# Sequence changes in a minibinder against a TetR/AcrR-family regulator domain

## Starting design and its interface

The target is a TetR/AcrR family transcriptional regulator C-terminal domain-containing protein from uncultured *Cellulosilyticum* sp. Structures and binding outcomes alike are computed: the effects reported here are presumably reasonable guesses from a structure prediction model, and none is measured.

Target sequence: MKQEEISRLTRERMAYSLKKYMAKKPLEKITVREITEDCDLNRQTFYYHFQDIYDLTIWMFQQEAIELLKQSKSCETWQDGILLLLRYIQENVAVWICALNSLGRINLKSIFYQDAKHIIDLIINELIGDMKISDQYLQFLSDFYIDAVLGQVINWCIAETPLSADLLMHYLDVTLYGNLENALERAQAEHL

Starting design, a 63-residue minibinder: MYFLEGLYFIFKLKKLLKKAGSPEERKEAADFMKKKLKKVMKKFGYSDEEYQQLAEILEKQAE

Here is the predicted structure of the unmutated complex.
């Protein structure tokens, strides 16, 4: 087995252990010692790979995102790809709530916001074509939609009786479809 | 984490692959998308490892 494969398997073992503890208790109460003892590893092995528990948490979510992206290749629509993400969140809601409650240590909301901002700006740029619309309004428009969608996903994540992932995606699709185009057309007509 | 960006590139490549009529055209589409992906990920400060993970997904998509 190559040394890089051993390194990756070791990181995956620690991530799996972390995920178990995140489902049971706050991120602040999970220690490096707990992770290494669960994995039969020493603390030096942990720090060889990660600066702290929060670094491991981010790495864990990145690897799970890669797995979802591999599944997304077989989807017919980007909406189906988003649905895979929503199902993953719902199946792992305790882990996601644990991460969301780690305010100031993992800025999970800001990371998703940045990712969404890049994509919505690309979409708006394609829709605008030759339209003359101020940067100030475009910033407002993108932030408005990101805040709305992210807020609904977070509220769904913490809800006592959440909608199914399928129904949430359907509501988002119905509510948002075509609205960017309409807003841009009205903004141009208003000379914004 | 770069999930939405990865999804964007997967579906852009899927559109190109629908037009490709040969394995060579499919490889050209994947290579084109990998070049665009690299520029975007460098702009946003992603690591080489993160780029390689997404690039591999695009390569396998075109196989």
């Amino acid at each position: 087995m190559k040394q890089e494969e051993i390194s990756r398997l070791t990181r995956e073992r620690m991530a799996y252990s972390l995920k178990k503890y995140m489902a049971k208790k706050p991120l602040e109460k999970i220690t490096v010692r707990e992770i290494t003892e669960d994995c039969d590893l020493n603390r030096q092995t942990f720090y060889y790979h990660f600066q702290d528990i929060y670094d491991l948490t981010i790495w864990m979510f990145q690897q799970e995102a890669i797995e979802l992206l591999k599944q997304s290749k077989s989807c017919e629509t980007w909406q189906d790809g988003i649905l895979l993400l929503l199902r993953y969140i719902q199946e792992n809601v305790a882990v996601w709530i644990c991460a969301l409650n780690s305010l100031g240590r993992i800025n999970l909301k800001s990371i998703f916001y940045q990712d969404a901002k890049h994509i919505i700006d690309l979409i708006i740029n394609e829709l605008i074509g030759d339209m003359k619309i101020s940067d100030q309004y475009l910033q407002f428009l993108s932030d408005f939609y990101i805040d709305a969608v992210l807020g609904q996903v977070i509220n769904w994540c913490i809800a006592e009786t959440p909608l199914s992932a399928d129904l949430l995606m359907h509501y988002l699709d119905v509510t948002l479809y075509g609205n960017l185009e309409n807003a841009l057309e009205r903004a141009q007509a208003e000379h914004l | 984490m770069y999930f939405l960006e990865g999804l964007y590139f997967i579906f852009k490549l899927k559109k190109l692959l629908k037009k490709a009529g040969s394995p060579e055209e499919r490889k050209e589409a994947a290579d084109f998308m990998k070049k665009k992906l690299k520029k975007v990920m460098k702009k946003f400060g992603y690591s080489d490892e993160e780029y390689q993970q997404l690039a591999e997904i695009l390569e396998k998509q075109a196989e």

The binder sits mainly on target helices, with its first helix supplying most of the contacts. Binder Phe3 packs on target Ala65, Leu68, Leu69 and Leu85, Leu7 on Gly81 and Ile82, and Phe11 on the stretch from Cys75 to Trp78. Binder Tyr2, in the loop before this helix, packs on target Ile66 and Leu69. Binder Glu5 hydrogen-bonds to target His118 but lies close to Asp115, which carries the same charge. At the edges, binder Lys12 forms a salt bridge with target Glu126, and binder Glu49 forms one with target Arg11. The third helix adds Gln53, Ile57 and Gln61, which pack on target Ile66, Leu69, Lys70 and Lys73.

## 1. L7A/F11Q

In the L7A/F11Q variant, recognition of the target is predicted to be much poorer, and the starting design remains the working design. Leu7 packs on target Gly81 and Ile82, and Phe11 on target Cys75, Glu76, Thr77 and Trp78. The model places neither replacement with confidence, so no new contacts can be read. The likely reason is lost nonpolar bulk: Ala is small and Gln is polar. The two changes are not separated.

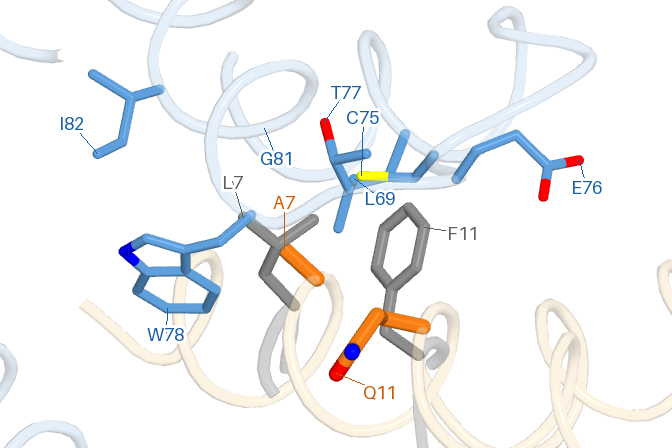
Close-up of L7A and F11Q near target Leu69, Cys75, Glu76, Thr77, Trp78, Gly81 and Ile82, with old side chains gray, new ones orange and target residues blue. Each close-up shows one of several predicted models, with close polar atoms joined by dashes; only those that persist from model to model count as bonds in the text.

## 2. Y2S/Q61E

The binding outcome for Y2S/Q61E, with the working design as the point of comparison, is a predicted loss, and neither change is kept. Tyr2 packs on target Ile66 and Leu69; Ser2 instead contacts and hydrogen-bonds to target Asp115. Gln61 packs on target Lys73, which Glu61 scarcely reaches despite its opposite charge. New polar contacts appear elsewhere, including Glu49 with target Arg8, but they do not offset the loss. Ser is probably too small and polar to replace the nonpolar contact of Tyr2, though the contribution of Q61E remains unresolved.

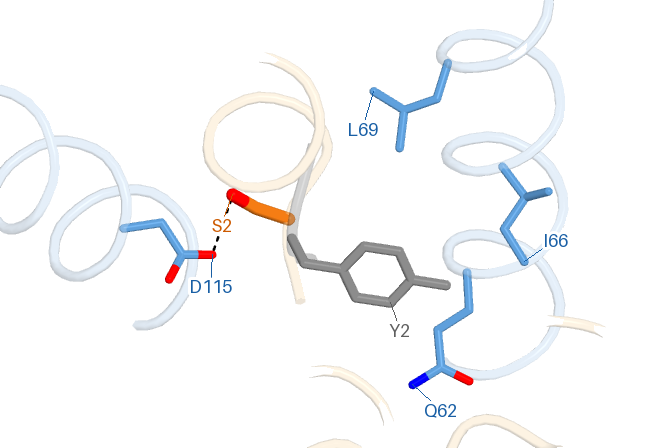
Close-up of Y2S with target Gln62, Ile66, Leu69 and Asp115.

## 3. L7Q/K14A

L7Q/K14A likely disfavors complex formation strongly, according to the model, and the working design stands. Leu7 packs on target Gly81 and Ile82, while the side chain of Lys14 hydrogen-bonds to the target backbone at Lys73 and Cys75. Neither new residue has a reliable predicted placement. Gln7 brings polarity to a nonpolar contact, and the Ala14 side chain cannot hydrogen-bond, so either change could contribute.

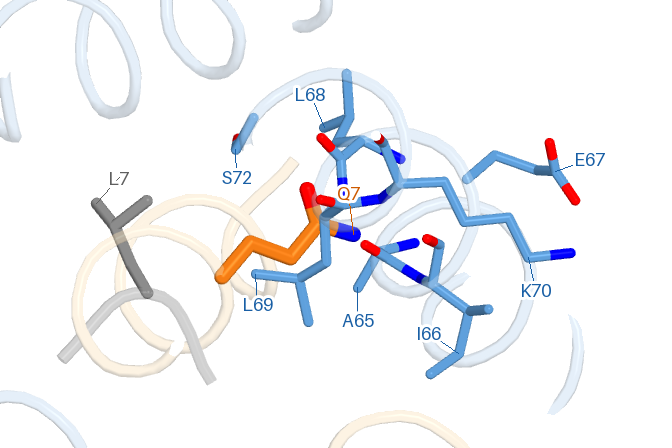
Close-up of L7Q, laid onto the earlier design's pose, with target Ala65, Ile66, Glu67, Leu68, Leu69, Lys70 and Ser72.

## 4. L4F/E5V

Our calculations indicate that L4F/E5V favors complex formation with the target, and both changes enter the working design. Leu4 packs on target Asp115 and Ala116. Phe4 keeps these contacts and adds Ile82, Leu85 and Ile119. Val5 still packs on target Ile119 but gives up the hydrogen bond of Glu5 to His118, and its backbone now hydrogen-bonds to Asp115. The larger nonpolar surface of Phe4 and the removal of a like charge near Asp115 are both plausible reasons; the pair does not show which matters more.

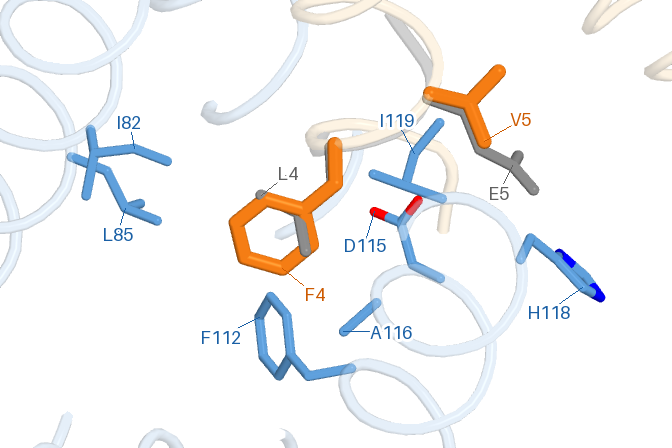
Close-up of L4F and E5V with target Ile82, Leu85, Phe112, Asp115, Ala116, His118 and Ile119.

## 5. L7M/F11E

In the L7M/F11E variant, recognition of the target is predicted to be poorer, so the working design keeps Leu7 and Phe11. Met7 retains target Leu69, Trp78 and Gly81, gains Cys75 and loses Ile82. The change at position 11 is more drastic: Phe11 packs on target Cys75, Glu76, Thr77 and Trp78, whereas Glu11 packs only on Thr77. A charged side chain is probably a poor substitute for an aromatic one beside Trp78, but the separate cost of L7M is unknown.

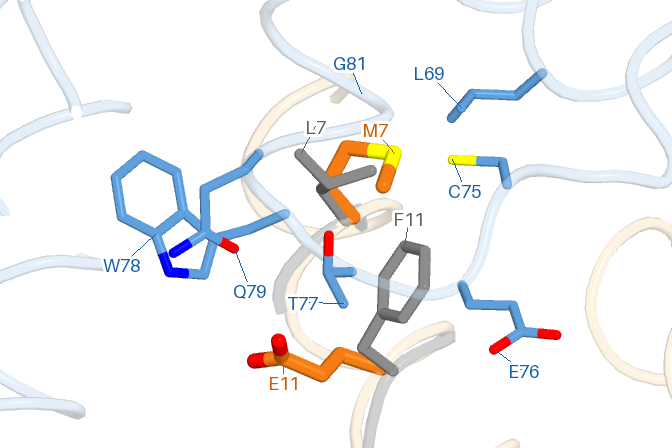
Close-up of L7M and F11E with target Leu69, Cys75, Glu76, Thr77, Trp78, Gln79 and Gly81.

## 6. M1Y/F44Q

The binding outcome for M1Y/F44Q, with the working design as the point of comparison, is a predicted loss, and both changes are dropped. Tyr1 keeps the contacts of Met1 with target Phe61, Gln62, Ile111 and Phe112, and adds Ala65. Phe44 packs on target His118 and Leu122; Gln44 hydrogen-bonds to His118 but loses Leu122. Binder Tyr46 also loses its contacts with His118. The polar Gln44 probably suits Leu122 less well than Phe44 does, although the pair leaves the blame unassigned.

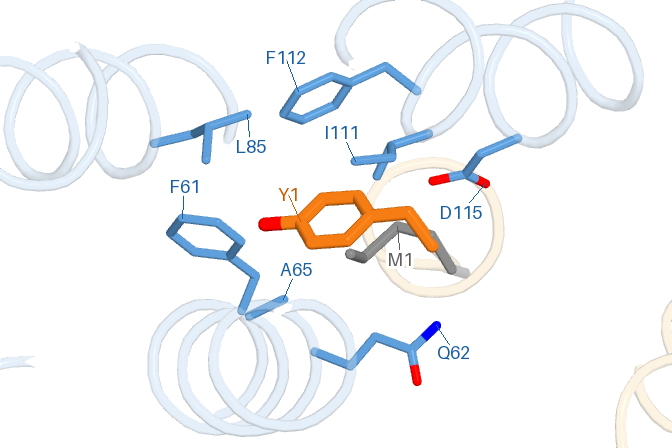
Close-up of M1Y with target Phe61, Gln62, Ala65, Leu85, Ile111, Phe112 and Asp115.

## 7. Y2M/F3Y

Y2M/F3Y likely leaves complex formation unaffected, by the model's estimate, and the working design does not change. Met2 packs on target Ile66 but loses the contacts of Tyr2 with Gln62 and Leu69. Tyr3 keeps the nonpolar contacts of Phe3 and adds Gly81, along with hydrogen bonds to target Ser72 and the backbone of Gly81. These extra polar contacts bring no predicted net gain. Opposing effects could be hidden in the pair.

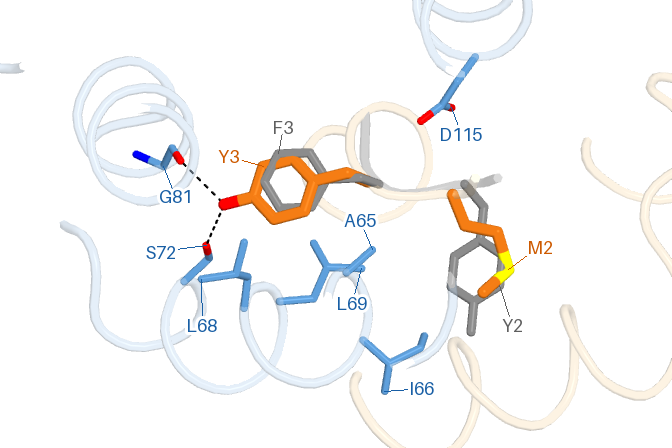
Close-up of Y2M and F3Y with target Ala65, Ile66, Leu68, Leu69, Ser72, Gly81 and Asp115.

## 8. K14E

Our calculations indicate that K14E disfavors complex formation with the target, and Lys14 is retained. The Lys14 side chain hydrogen-bonds to the target backbone at Lys73 and Cys75. Glu14 makes only slight contact with Lys73, so its opposite charge yields no clear salt bridge. Binder Leu7 also loses target Leu69, and Phe11 loses Cys75. The missing backbone hydrogen bonds are the likeliest reason for the loss.

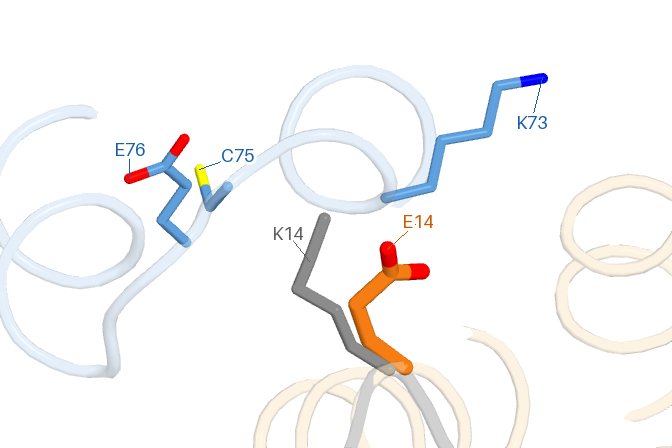
Close-up of K14E with target Lys73, Cys75 and Glu76.

## 9. M1T/F3W

In the M1T/F3W variant, recognition of the target is predicted to be much poorer, and neither change is adopted. Thr1 keeps target Ile111 and Phe112, with a backbone-to-backbone hydrogen bond to Ile111, but loses Phe61 and Gln62. Trp3 gains target Gly81 and Ile82 while losing the contact of Phe3 with Leu68. Binder Phe4 no longer packs on Leu85. The larger Trp may disturb its surroundings, but the smaller Thr1 may also contribute.

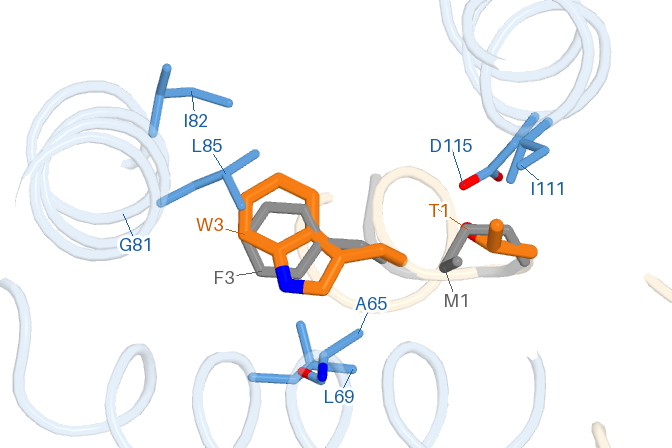
Close-up of M1T and F3W with target Ala65, Leu69, Gly81, Ile82, Leu85, Ile111 and Asp115.

## 10. L54I

The binding outcome for L54I, with the working design as the point of comparison, is predicted to be a wash, and Leu54 stays. This residue lies on the third helix and makes only marginal contact with target Leu69; Ile54 makes no steady contact at all. Exchanging one nonpolar side chain for another of similar size probably matters little at such a peripheral position.

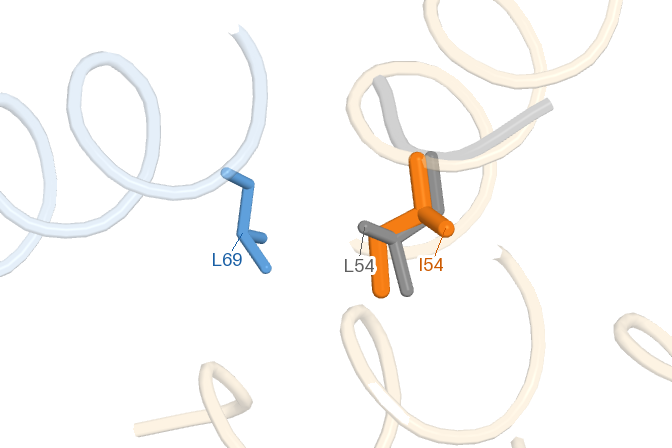
Close-up of L54I with target Leu69.

## 11. F4Y/I57E

F4Y/I57E likely disfavors complex formation strongly, on the model's evidence, and the working design keeps Phe4 and Ile57. Phe4 packs on target Ile82, Leu85, Asp115, Ala116 and Ile119, and Ile57 on Leu69, Lys70 and Lys73. Neither replacement is placed confidently. Both add polarity where the working design touches nonpolar target residues, which may explain the loss. Any attraction between Glu57 and the two target lysines is not enough to rescue the pair.

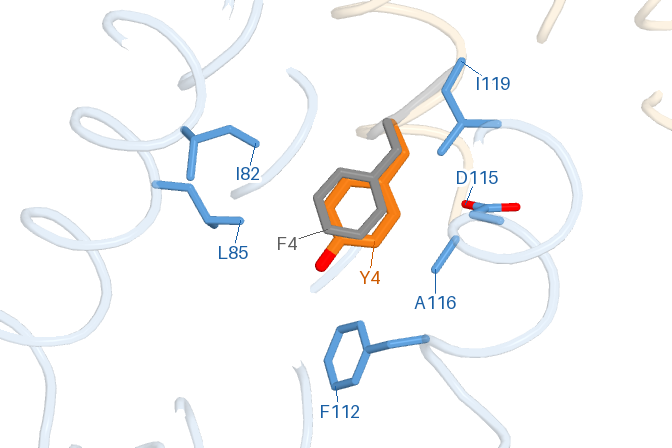
Close-up of F4Y with target Ile82, Leu85, Phe112, Asp115, Ala116 and Ile119.

## 12. Q53L

Our calculations indicate that Q53L is neutral toward complex formation with the target, and Gln53 remains. Gln53 has only slight contact with target Ile66, whereas Leu53 packs on it. Binder Tyr46 gains a hydrogen bond to target Asp115, and Glu50 gains one to Gln62. The contacts look somewhat richer, yet they do not explain why no benefit is predicted.

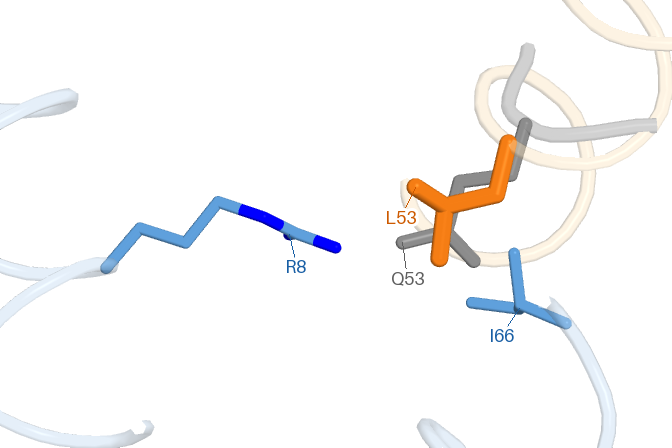
Close-up of Q53L with target Arg8 and Ile66.

## 13. Y2M

In the Y2M variant, recognition of the target is predicted to be better, and Met2 joins Phe4 and Val5 in the working design. Met2 keeps target Ile66 but loses Gln62 and Leu69, while its backbone hydrogen-bonds to Asp115. Binder Tyr46 also gains a hydrogen bond to Asp115. The nonpolar Met side chain may suit Ile66 well, though the contacts explain the gain only in part. Since Y2M with F3Y is predicted neutral, F3Y appears to cancel the benefit.

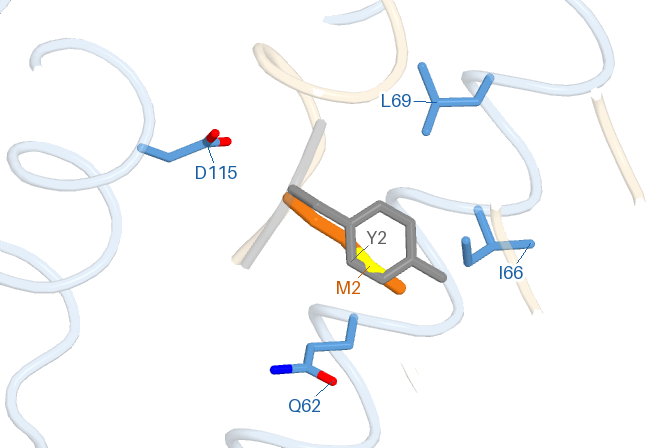
Close-up of Y2M with target Gln62, Ile66, Leu69 and Asp115.

## 14. L7K

The binding outcome for L7K, with the working design as the point of comparison, is a large predicted loss, and Leu7 stays. Leu7 packs on target Leu69, Trp78, Gly81 and Ile82; Lys7 keeps only Trp78 and Gly81. Binder Phe4 loses Ile82, and both Ile10 and Ile57 lose Lys73. A positive charge is probably unfavorable in this largely nonpolar setting. Here the change stands alone, so the loss belongs to position 7.

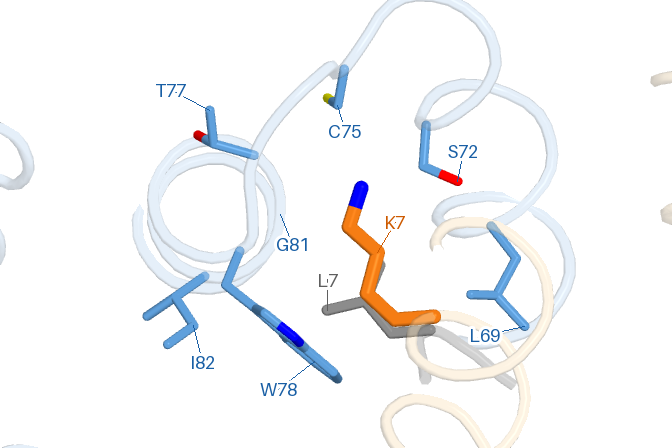
Close-up of L7K with target Leu69, Ser72, Cys75, Thr77, Trp78, Gly81 and Ile82.

## 15. Q53N/Q61M

Q53N/Q61M likely favors complex formation, according to the model, and both changes enter the working design. Asn53 still packs on target Ile66 but loses the hydrogen bond of Gln53 to Gln63. Met61 packs on target Lys73, as Gln61 does, while binder Ile10 loses its contact there. The listed contacts do not account for the gain, and the two changes cannot be credited separately.

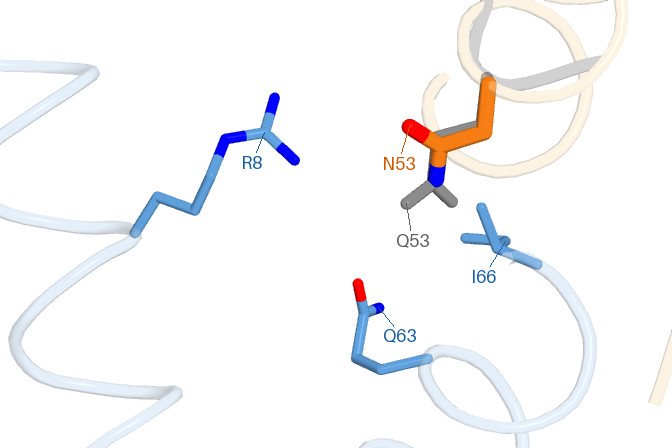
Close-up of Q53N with target Arg8, Gln63 and Ile66.

## Final design

The best design carries Y2M, L4F, E5V, Q53N and Q61M, and is predicted to bind far better than the starting design.

Final sequence: MMFFVGLYFIFKLKKLLKKAGSPEERKEAADFMKKKLKKVMKKFGYSDEEYQNLAEILEKMAE

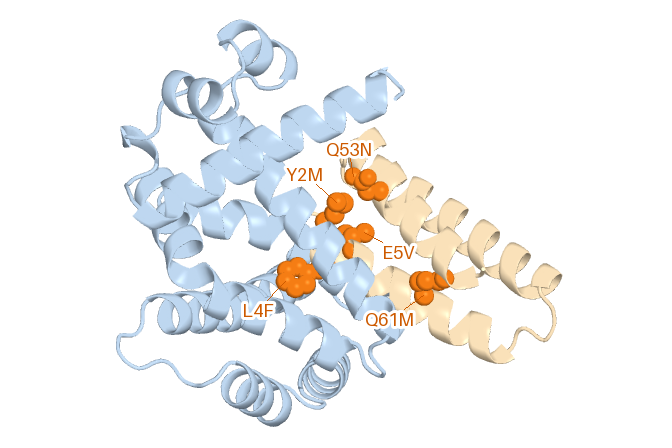
The whole final complex, with the target pale blue, the binder pale orange and the side chains that differ from the start shown as orange spheres.

## What this target wants from a binder

The predictions favor a nonpolar first helix. Position 7 carries the clearest requirement: Leu meets target Leu69, Trp78, Gly81 and Ile82, and Lys alone is strongly disfavored. Ala, Gln and Met also accompany losses, but always alongside a second change. Phe4 reaches target Ile82, Leu85 and Ile119; it arrives in a favorable pair, and Tyr4 appears in a strongly unfavorable one. Phe is the safer choice at position 3, since Tyr seems to cancel the benefit of Met2 and Trp appears in a failing pair. Phe11 suits the Cys75 to Trp78 stretch, with Gln and Glu both tested only in losing pairs.

Next to target Ile66, Met2 is favored over Tyr2. Near target Asp115, Val5 avoids the like charge of Glu5, though its own benefit is not isolated. Lys14 is worth keeping for its hydrogen bonds to the target backbone, which Glu14 does not replace.

The third helix appears more tolerant at some positions: L54I and Q53L are neutral, and Asn53 with Met61 is favorable. Ile57 is best left nonpolar, with the caution that Glu57 is tested only beside F4Y. Above all, the predictions advise against placing charge or added polarity in the nonpolar contacts of the first helix, and against judging a change by its number of hydrogen bonds alone.